A histidine on one of the target's strands was the landmark of this site, lying between a stretch of small and aliphatic residues and a helix bearing a pair of arginines. The target was adenosylmethionine decarboxylase from Cyanobacteriota, an enzyme of polyamine synthesis, and the binder was a 94-residue helical miniprotein. Nothing here was measured: every structure and every effect on binding was computed.

Target sequence: MEKRFDFYGRHLLLNFSGCEADMDDLEQIERDMVRAVSAVGATIVAHLKHKFEPCGVSVVLMLSESHASIHTYPEYRACFLDIFTCGDLDVVPFGEVLEKLWRPKWVSKQLHERADPAIVQVSQLPLMLRK

Starting binder sequence: GKEENEKLMVEQLRKAVKAAPHAAEYIELMIELVEKNADKVFSGEIGKDTAAGAKILDKAFKKEVKKKGLTDEDKKADAYYEISLAYTEFNLLQ

Backbone model:
Amino acid sequence: MEKRFDFYGRHLLLNFSGCEADMDDLEQIERDMVRAVSAVGATIVAHLKHKFEPCGVSVVLMLSESHASIHTYPEYRACFLDIFTCGDLDVVPFGEVLEKLWRPKWVSKQLHERADPAIVQVSQLPLMLRK
Amino acid sequence: GKEENEKLMVEQLRKAVKAAPHAAEYIELMIELVEKNADKVFSGEIGKDTAAGAKILDKAFKKEVKKKGLTDEDKKADAYYEISLAYTEFNLLQ
Repeated sequence: MEKRFDFYGRHLLLNFSGCEADMDDLEQIERDMVRAVSAVGATIVAHLKHKFEPCGVSVVLMLSESHASIHTYPEYRACFLDIFTCGDLDVVPFGEVLEKLWRPKWVSKQLHERADPAIVQVSQLPLMLRK
Repeated sequence: GKEENEKLMVEQLRKAVKAAPHAAEYIELMIELVEKNADKVFSGEIGKDTAAGAKILDKAFKKEVKKKGLTDEDKKADAYYEISLAYTEFNLLQ
């Protein structure tokens, strides 16, 4: 039987706060994001980045397997991170690398497997969309 | 075409060498891999999909770095950062 996982993915959502790292340092954040993505074994094909006024940075890495991104809030020493892969890659190392590098005081993590809704029941749609 | 895209990628990687001379050995290895794999990476269906080409090059890089005993993890990370920026510039020029 052929593999048929083309419409499957793993999505790791992370919130860090109280980071020791400088959440306004675009170059270092970009480098650290590349290191974290590399630990997953994903392939980076392009970077998009922006430094905001008065503070805050966003980095989006386009991966051959989808994306990774960060949006920072230096005033809270905080960030929102996500990595989504369309393959069988284990995305957990992404968060582990960044926790080690940035030393957040608080971390929240959500890991979702995302699949073809034709295989999964319609009841996964939000109740508001059904109404 | 294939030869034009190979030349363009090598040009971006040569800029990467200048940006990170301390990690040049790793980036020069990627240049070799681009040249060796140009037919595979820049031709046919793969040549129409720069993400597929990058994946082939990354897999080859990880394998050859290990095989050649290039074990300085900080230099490897610095090199790969510059290589990934070279991929970005290559994609913008498409």

That histidine, H47, followed a loop (A42, T43, I44) and the strand residues V45 and A46. The neighbouring target helix presented E30, R31, V34, R35 and S38, and a second loop supplied S64 and E65. The binder's helix 4 ran across helix and strand, with D74, D78 and E82 facing the arginines, Y80 and Y81 against V34, and S84, L85 and T88 around H47. Its helix 3 met the loops through A51, K55 and D58.

With D58→T/T88→L, predicted binding deteriorated sharply relative to the starting design. The binder's D58 had hydrogen-bonded to the target's T43, while T88 had rested against A46 and hydrogen-bonded to the backbone of H47. The mutant could not be placed on the target with any confidence, so there were no new contacts to inspect, and this pair alone could not show which mutation was responsible.

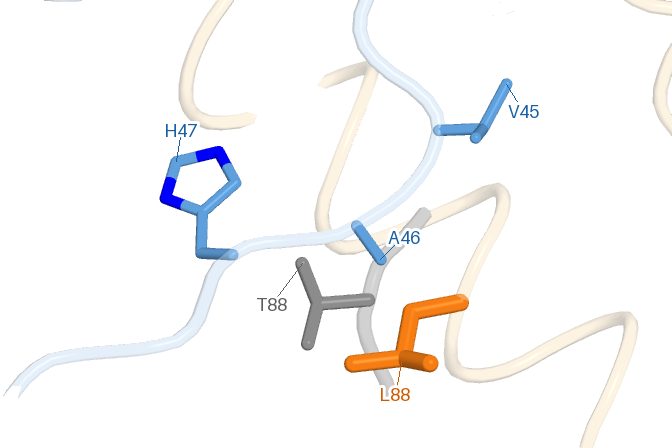
T88→L beside target residues V45, A46 and H47, with the old side chain in gray, the new one in orange and the target's residues in blue. Throughout, dashed lines are the polar contacts of just the one model drawn; the discussion ignores those that don't recur across predictions.

The Y87→F variant's predicted binding paralleled that of the running best, still the starting design. Either ring only grazed the target's I44 and V45, so the tyrosine hydroxyl appeared to contribute little. Some contacts shifted elsewhere, including loss of the salt bridge from binder D78 to target R31, with no apparent net effect. The mutation was not kept.

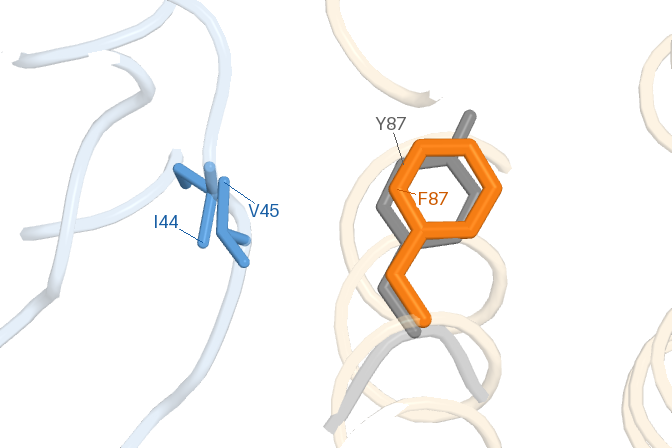
Y87→F near target residues I44 and V45.

S84→Y was classed as strongly affinity-reducing in the prediction. The binder's serine had nestled against the target's I44 and H47 and hydrogen-bonded to the histidine; with tyrosine, no reliable binding mode emerged. A space that suited serine probably had no room for an aromatic ring, which would have held helix 4 away from the strand.

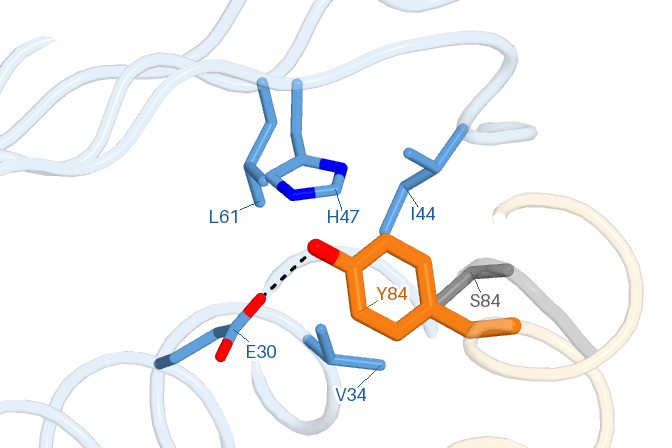
S84→Y among target residues E30, V34, I44, H47 and L61.

All told, T88→L on its own was predicted to bind the target far more weakly than the start. Again the complex could not be modelled convincingly, so this mutation was enough to account for the earlier double mutant, leaving the effect of D58→T unknown. Leucine was bulkier than threonine and had no hydroxyl to offer the backbone of the target's H47, and either difference could have mattered.

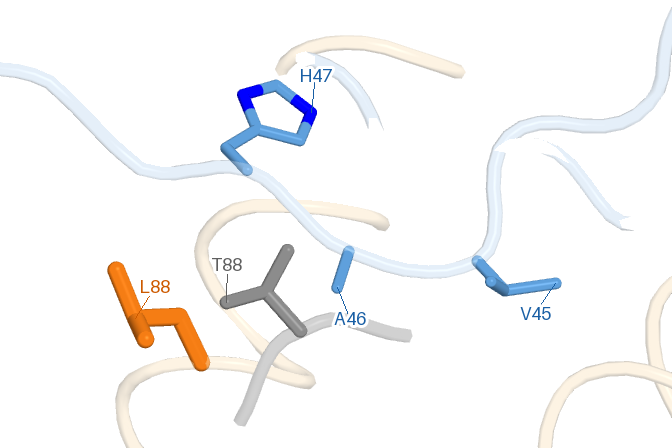
T88→L alongside target residues V45, A46 and H47.

With Y80→E, predicted binding improved, and this mutant became the running best. The binder's tyrosine had leaned on the target's V34 and hydrogen-bonded to the backbone of I44. Glutamate gave up both for a hydrogen bond to S38, while binder A51 and K55 adjusted around target S64. I would infer that this spot favored a flexible polar group able to reach S38 over a bulky ring.

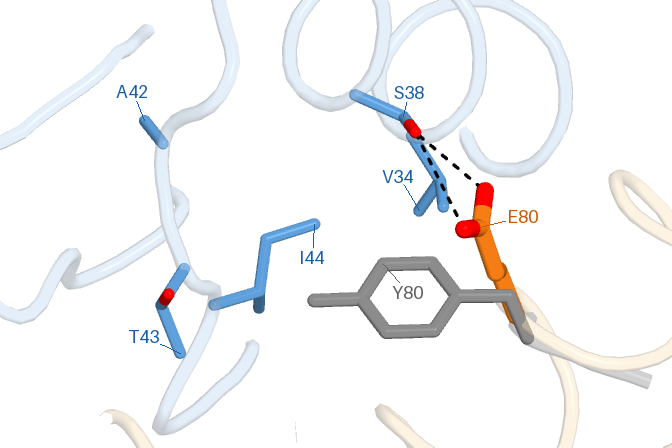
Y80→E with target residues V34, S38, A42, T43 and I44.

The L85→V variant was predicted to underperform the running best and was dropped. The binder's leucine had lain against the target's H47, whereas valine scarcely reached it. Valine was still hydrophobic but a carbon shorter, so the likely cost was poorer coverage of the imidazole, perhaps compounded by its lower preference for helices.

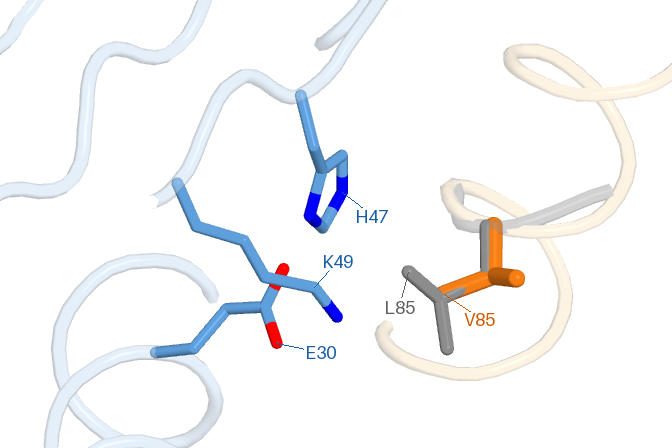
L85→V facing target residues E30, H47 and K49.

The prediction put D58→L firmly in the affinity-reducing class, far below the running best. The aspartate's hydrogen bond and close fit to the target's T43 gave way to a glancing contact with A42 and T43. Binder K55 moved from S64 toward T43, A51 lost its hydrogen bond to S64, and S84 came away from I44. Leucine could not accept a hydrogen bond as the carboxylate had, and that loss seems to have unsettled the surrounding interface.

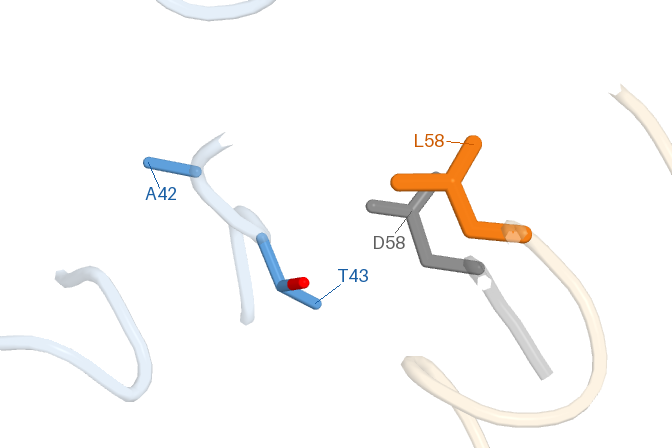
D58→L next to target residues A42 and T43.

On balance, the A54→L variant was expected to bind more strongly, and it joined E80 in the running best. The binder's alanine had only skirted the target's T43 and V45, but leucine was long enough to settle against V45. Covering that aliphatic side chain with another was the plausible source of the gain. Binder A51, K55 and A77 also made new contact with target S64, T43 and R35, respectively, although A51 lost its hydrogen bond.

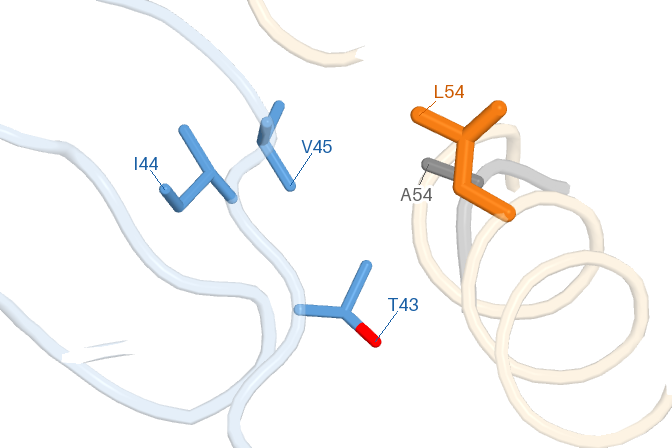
A54→L near target residues T43, I44 and V45.

With A52→E, predicted binding remained essentially unchanged, and the mutation was not retained. Neither side chain had a lasting contact with the target, so the added charge had no evident partner. Elsewhere, binder K62 gained a hydrogen bond to the backbone of target S38 and binder Y81 slipped off H47, without tipping the balance.

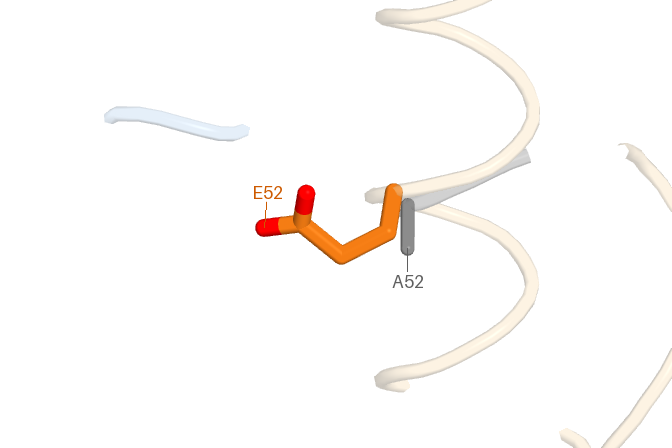
A52→E, with no target residue close enough to be drawn.

The modelled binding of M30→Y fell short of the running best. This position lay in the binder's helix 2, and neither residue engaged the target consistently. The only loss was again the contact of binder Y81 with target H47, which had gone harmlessly in the previous mutant, so the contacts did not explain the result. The ring may have disturbed the binder's own packing, and methionine stayed.

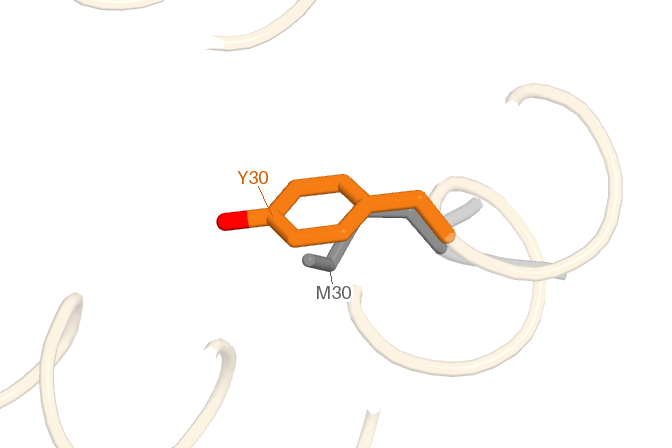
M30→Y, with no target residue near enough to appear.

T88→V counted as severely affinity-reducing in the calculation, and left the binder without a credible position on the target. This was a more informative comparison than leucine, because valine had nearly the shape of threonine, with a methyl in place of the hydroxyl. Extra bulk therefore could not readily explain both results. The common factor was loss of the hydroxyl, pointing to the hydrogen bond with the backbone of the target's H47 as an anchor.

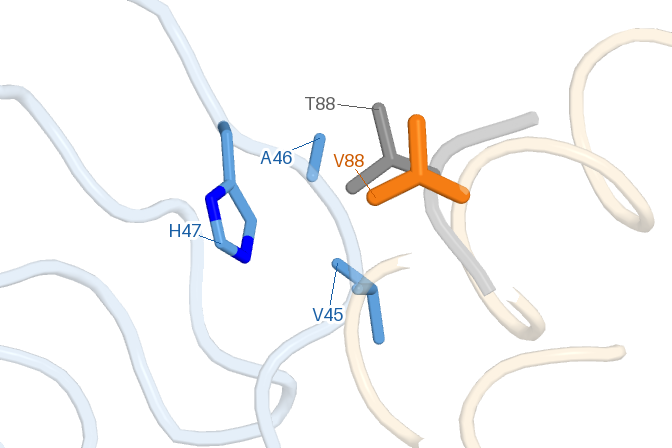
T88→V beside target residues V45, A46 and H47.

Overall, the E73→D variant was predicted to bind no differently from the running best, which stood. Both acids sat at the fringe of the interface, just brushing the target's R35, and no other contact changed. Shortening a side chain that formed no salt bridge to that arginine apparently cost nothing.

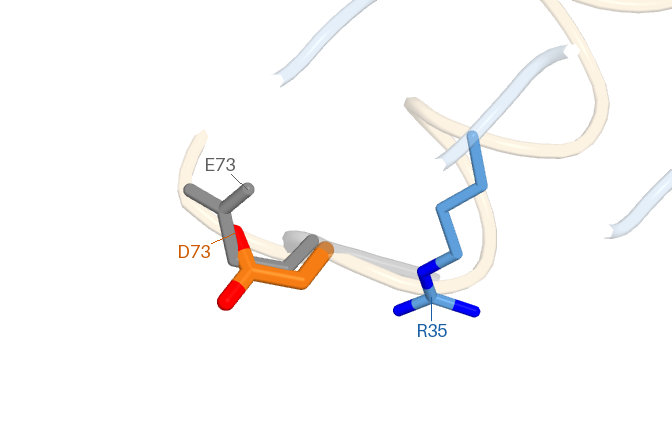
E73→D near target residue R35.

With Y87→F/T88→S, predicted binding improved, and both mutations were carried into the running best. The binder's F87 stayed peripheral, as the tyrosine had been. S88 preserved the hydrogen bond to the backbone of the target's H47 and now fitted against H47 as well as A46. Binder K62 gained a hydrogen bond to the backbone of target A42, while A77 and Y81 lost contact with R35 and H47, respectively.

Serine plausibly allowed a snugger fit by shedding a methyl while keeping the hydroxyl that valine and leucine lacked. But it was never tested alone, and Y87→F had been neutral only in an earlier background, so the gain belonged to the pair.

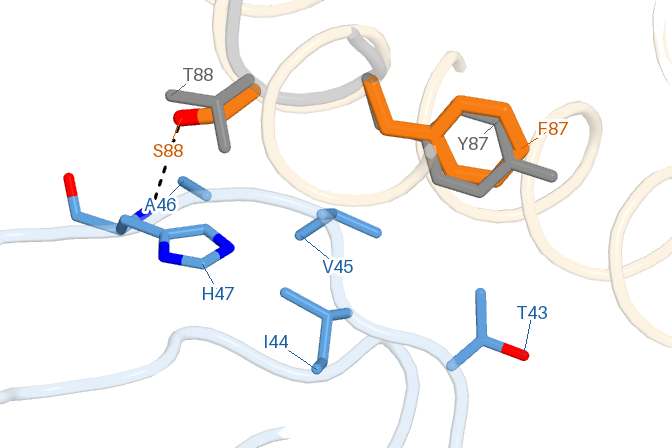
Y87→F/T88→S along target residues T43, I44, V45, A46 and H47.

The A77→E variant was predicted to underperform the running best by a wide margin and was discarded. The binder's alanine had hardly met the target's R35, whereas glutamate pressed against it and formed a salt bridge. However, binder D74 lost its own bridge to R35, K62 lost its bond to A42, and S84 no longer fitted closely against H47. The new acid seems to have competed for an arginine that already had a partner, and its greater size may have nudged helix 4 out of place.

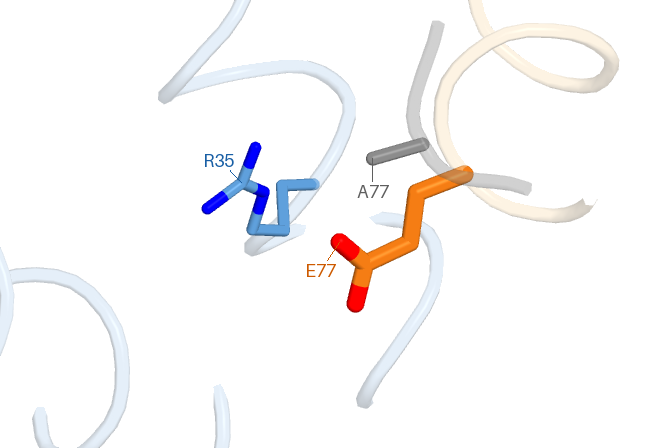
A77→E beside target residue R35.

D58→N fell among the predicted affinity-reducing mutations, so aspartate remained. Despite its similar size, asparagine lost the hydrogen bond to the target's T43 and barely stayed in contact. The bonds from binder K62 to A42 and from E80 to S38 also disappeared, although A77 regained contact with R35. Taken with the leucine mutant, this suggested that the position needed the carboxylate itself, a stronger hydrogen-bond acceptor than an amide.

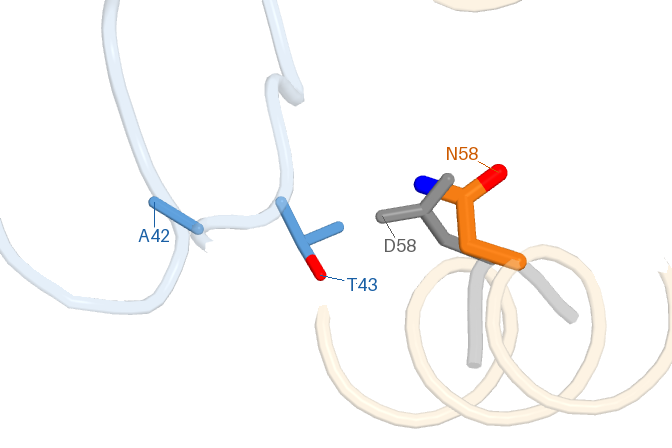
D58→N next to target residues A42 and T43.

Taken as a whole, E80→F was predicted to bind more weakly than the running best, and glutamate was retained. The ring lay against the target's V34 and S38 but could not hydrogen-bond to the serine, and binder S84 lost its close fit to H47. Both aromatics at this position had now compared unfavorably with glutamate, supporting the inference that the polar link to S38 was worth more than covering V34.

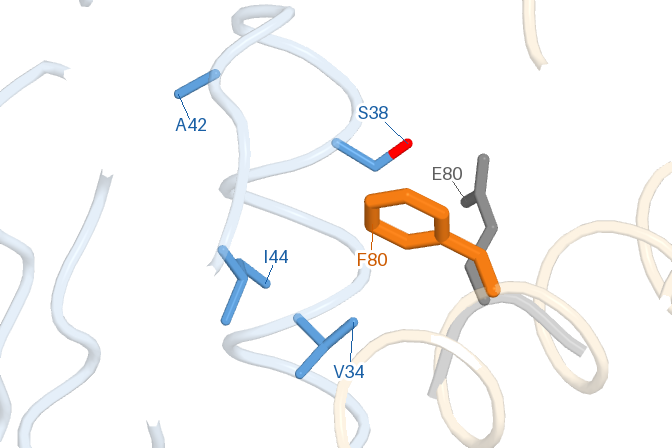
E80→F with target residues V34, S38, A42 and I44.

With L85→Y, predicted binding deteriorated greatly relative to the running best. Tyrosine made only fleeting contact with the target's H47 and K49, where leucine had sat firmly on the histidine. Binder F87 gained contact with target T43, but K55 lost it, and K62 lost its bond to A42. Since both a smaller and a larger residue had let go of H47, leucine's particular length and shape probably mattered.

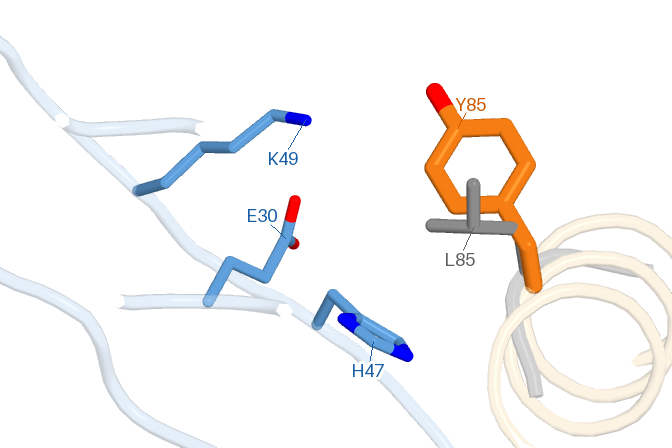
L85→Y facing target residues E30, H47 and K49.

The best design overall therefore carried A54→L/Y80→E/Y87→F/T88→S. It was predicted to bind far better than the start, with a confidently modelled interface.

Final binder sequence: GKEENEKLMVEQLRKAVKAAPHAAEYIELMIELVEKNADKVFSGEIGKDTAAGLKILDKAFKKEVKKKGLTDEDKKADAEYEISLAFSEFNLLQ

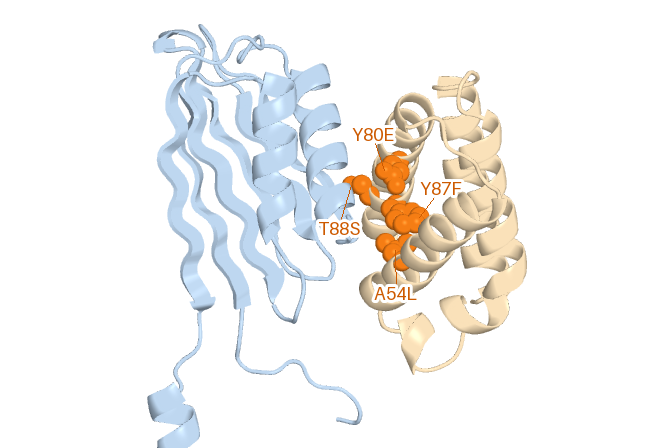
The whole final complex, with the target in pale blue, the binder in pale orange and the side chains that differ from the start as orange spheres.

Around the target's H47, the predictions favored a small hydroxyl-bearing residue at binder position 88 to bond with the backbone, serine at 84 and leucine at 85. Toward the target's V45 and T43, they favored leucine at 54 and aspartate at 58, and opposite S38, glutamate at 80. The final model also relied on contacts that no mutation probed directly: binder D74 with R35, D78 and E82 with R31, Y81 with E30, R31 and V34, K55 with E65, and K62 and N91 with the backbone of A42 and V45. Binder positions 52, 73 and 87 tolerated the changes tried.

The predictions disfavored aliphatic residues at 88, rings at 80, 84 or 85, a shorter branch at 85, loss of the carboxylate at 58, and an extra acid at 77 competing for R35, as well as tyrosine at 30, away from the interface. Added hydrophobic bulk was favored where there was a gap to fill beside V45, and not where it displaced a hydrogen bond.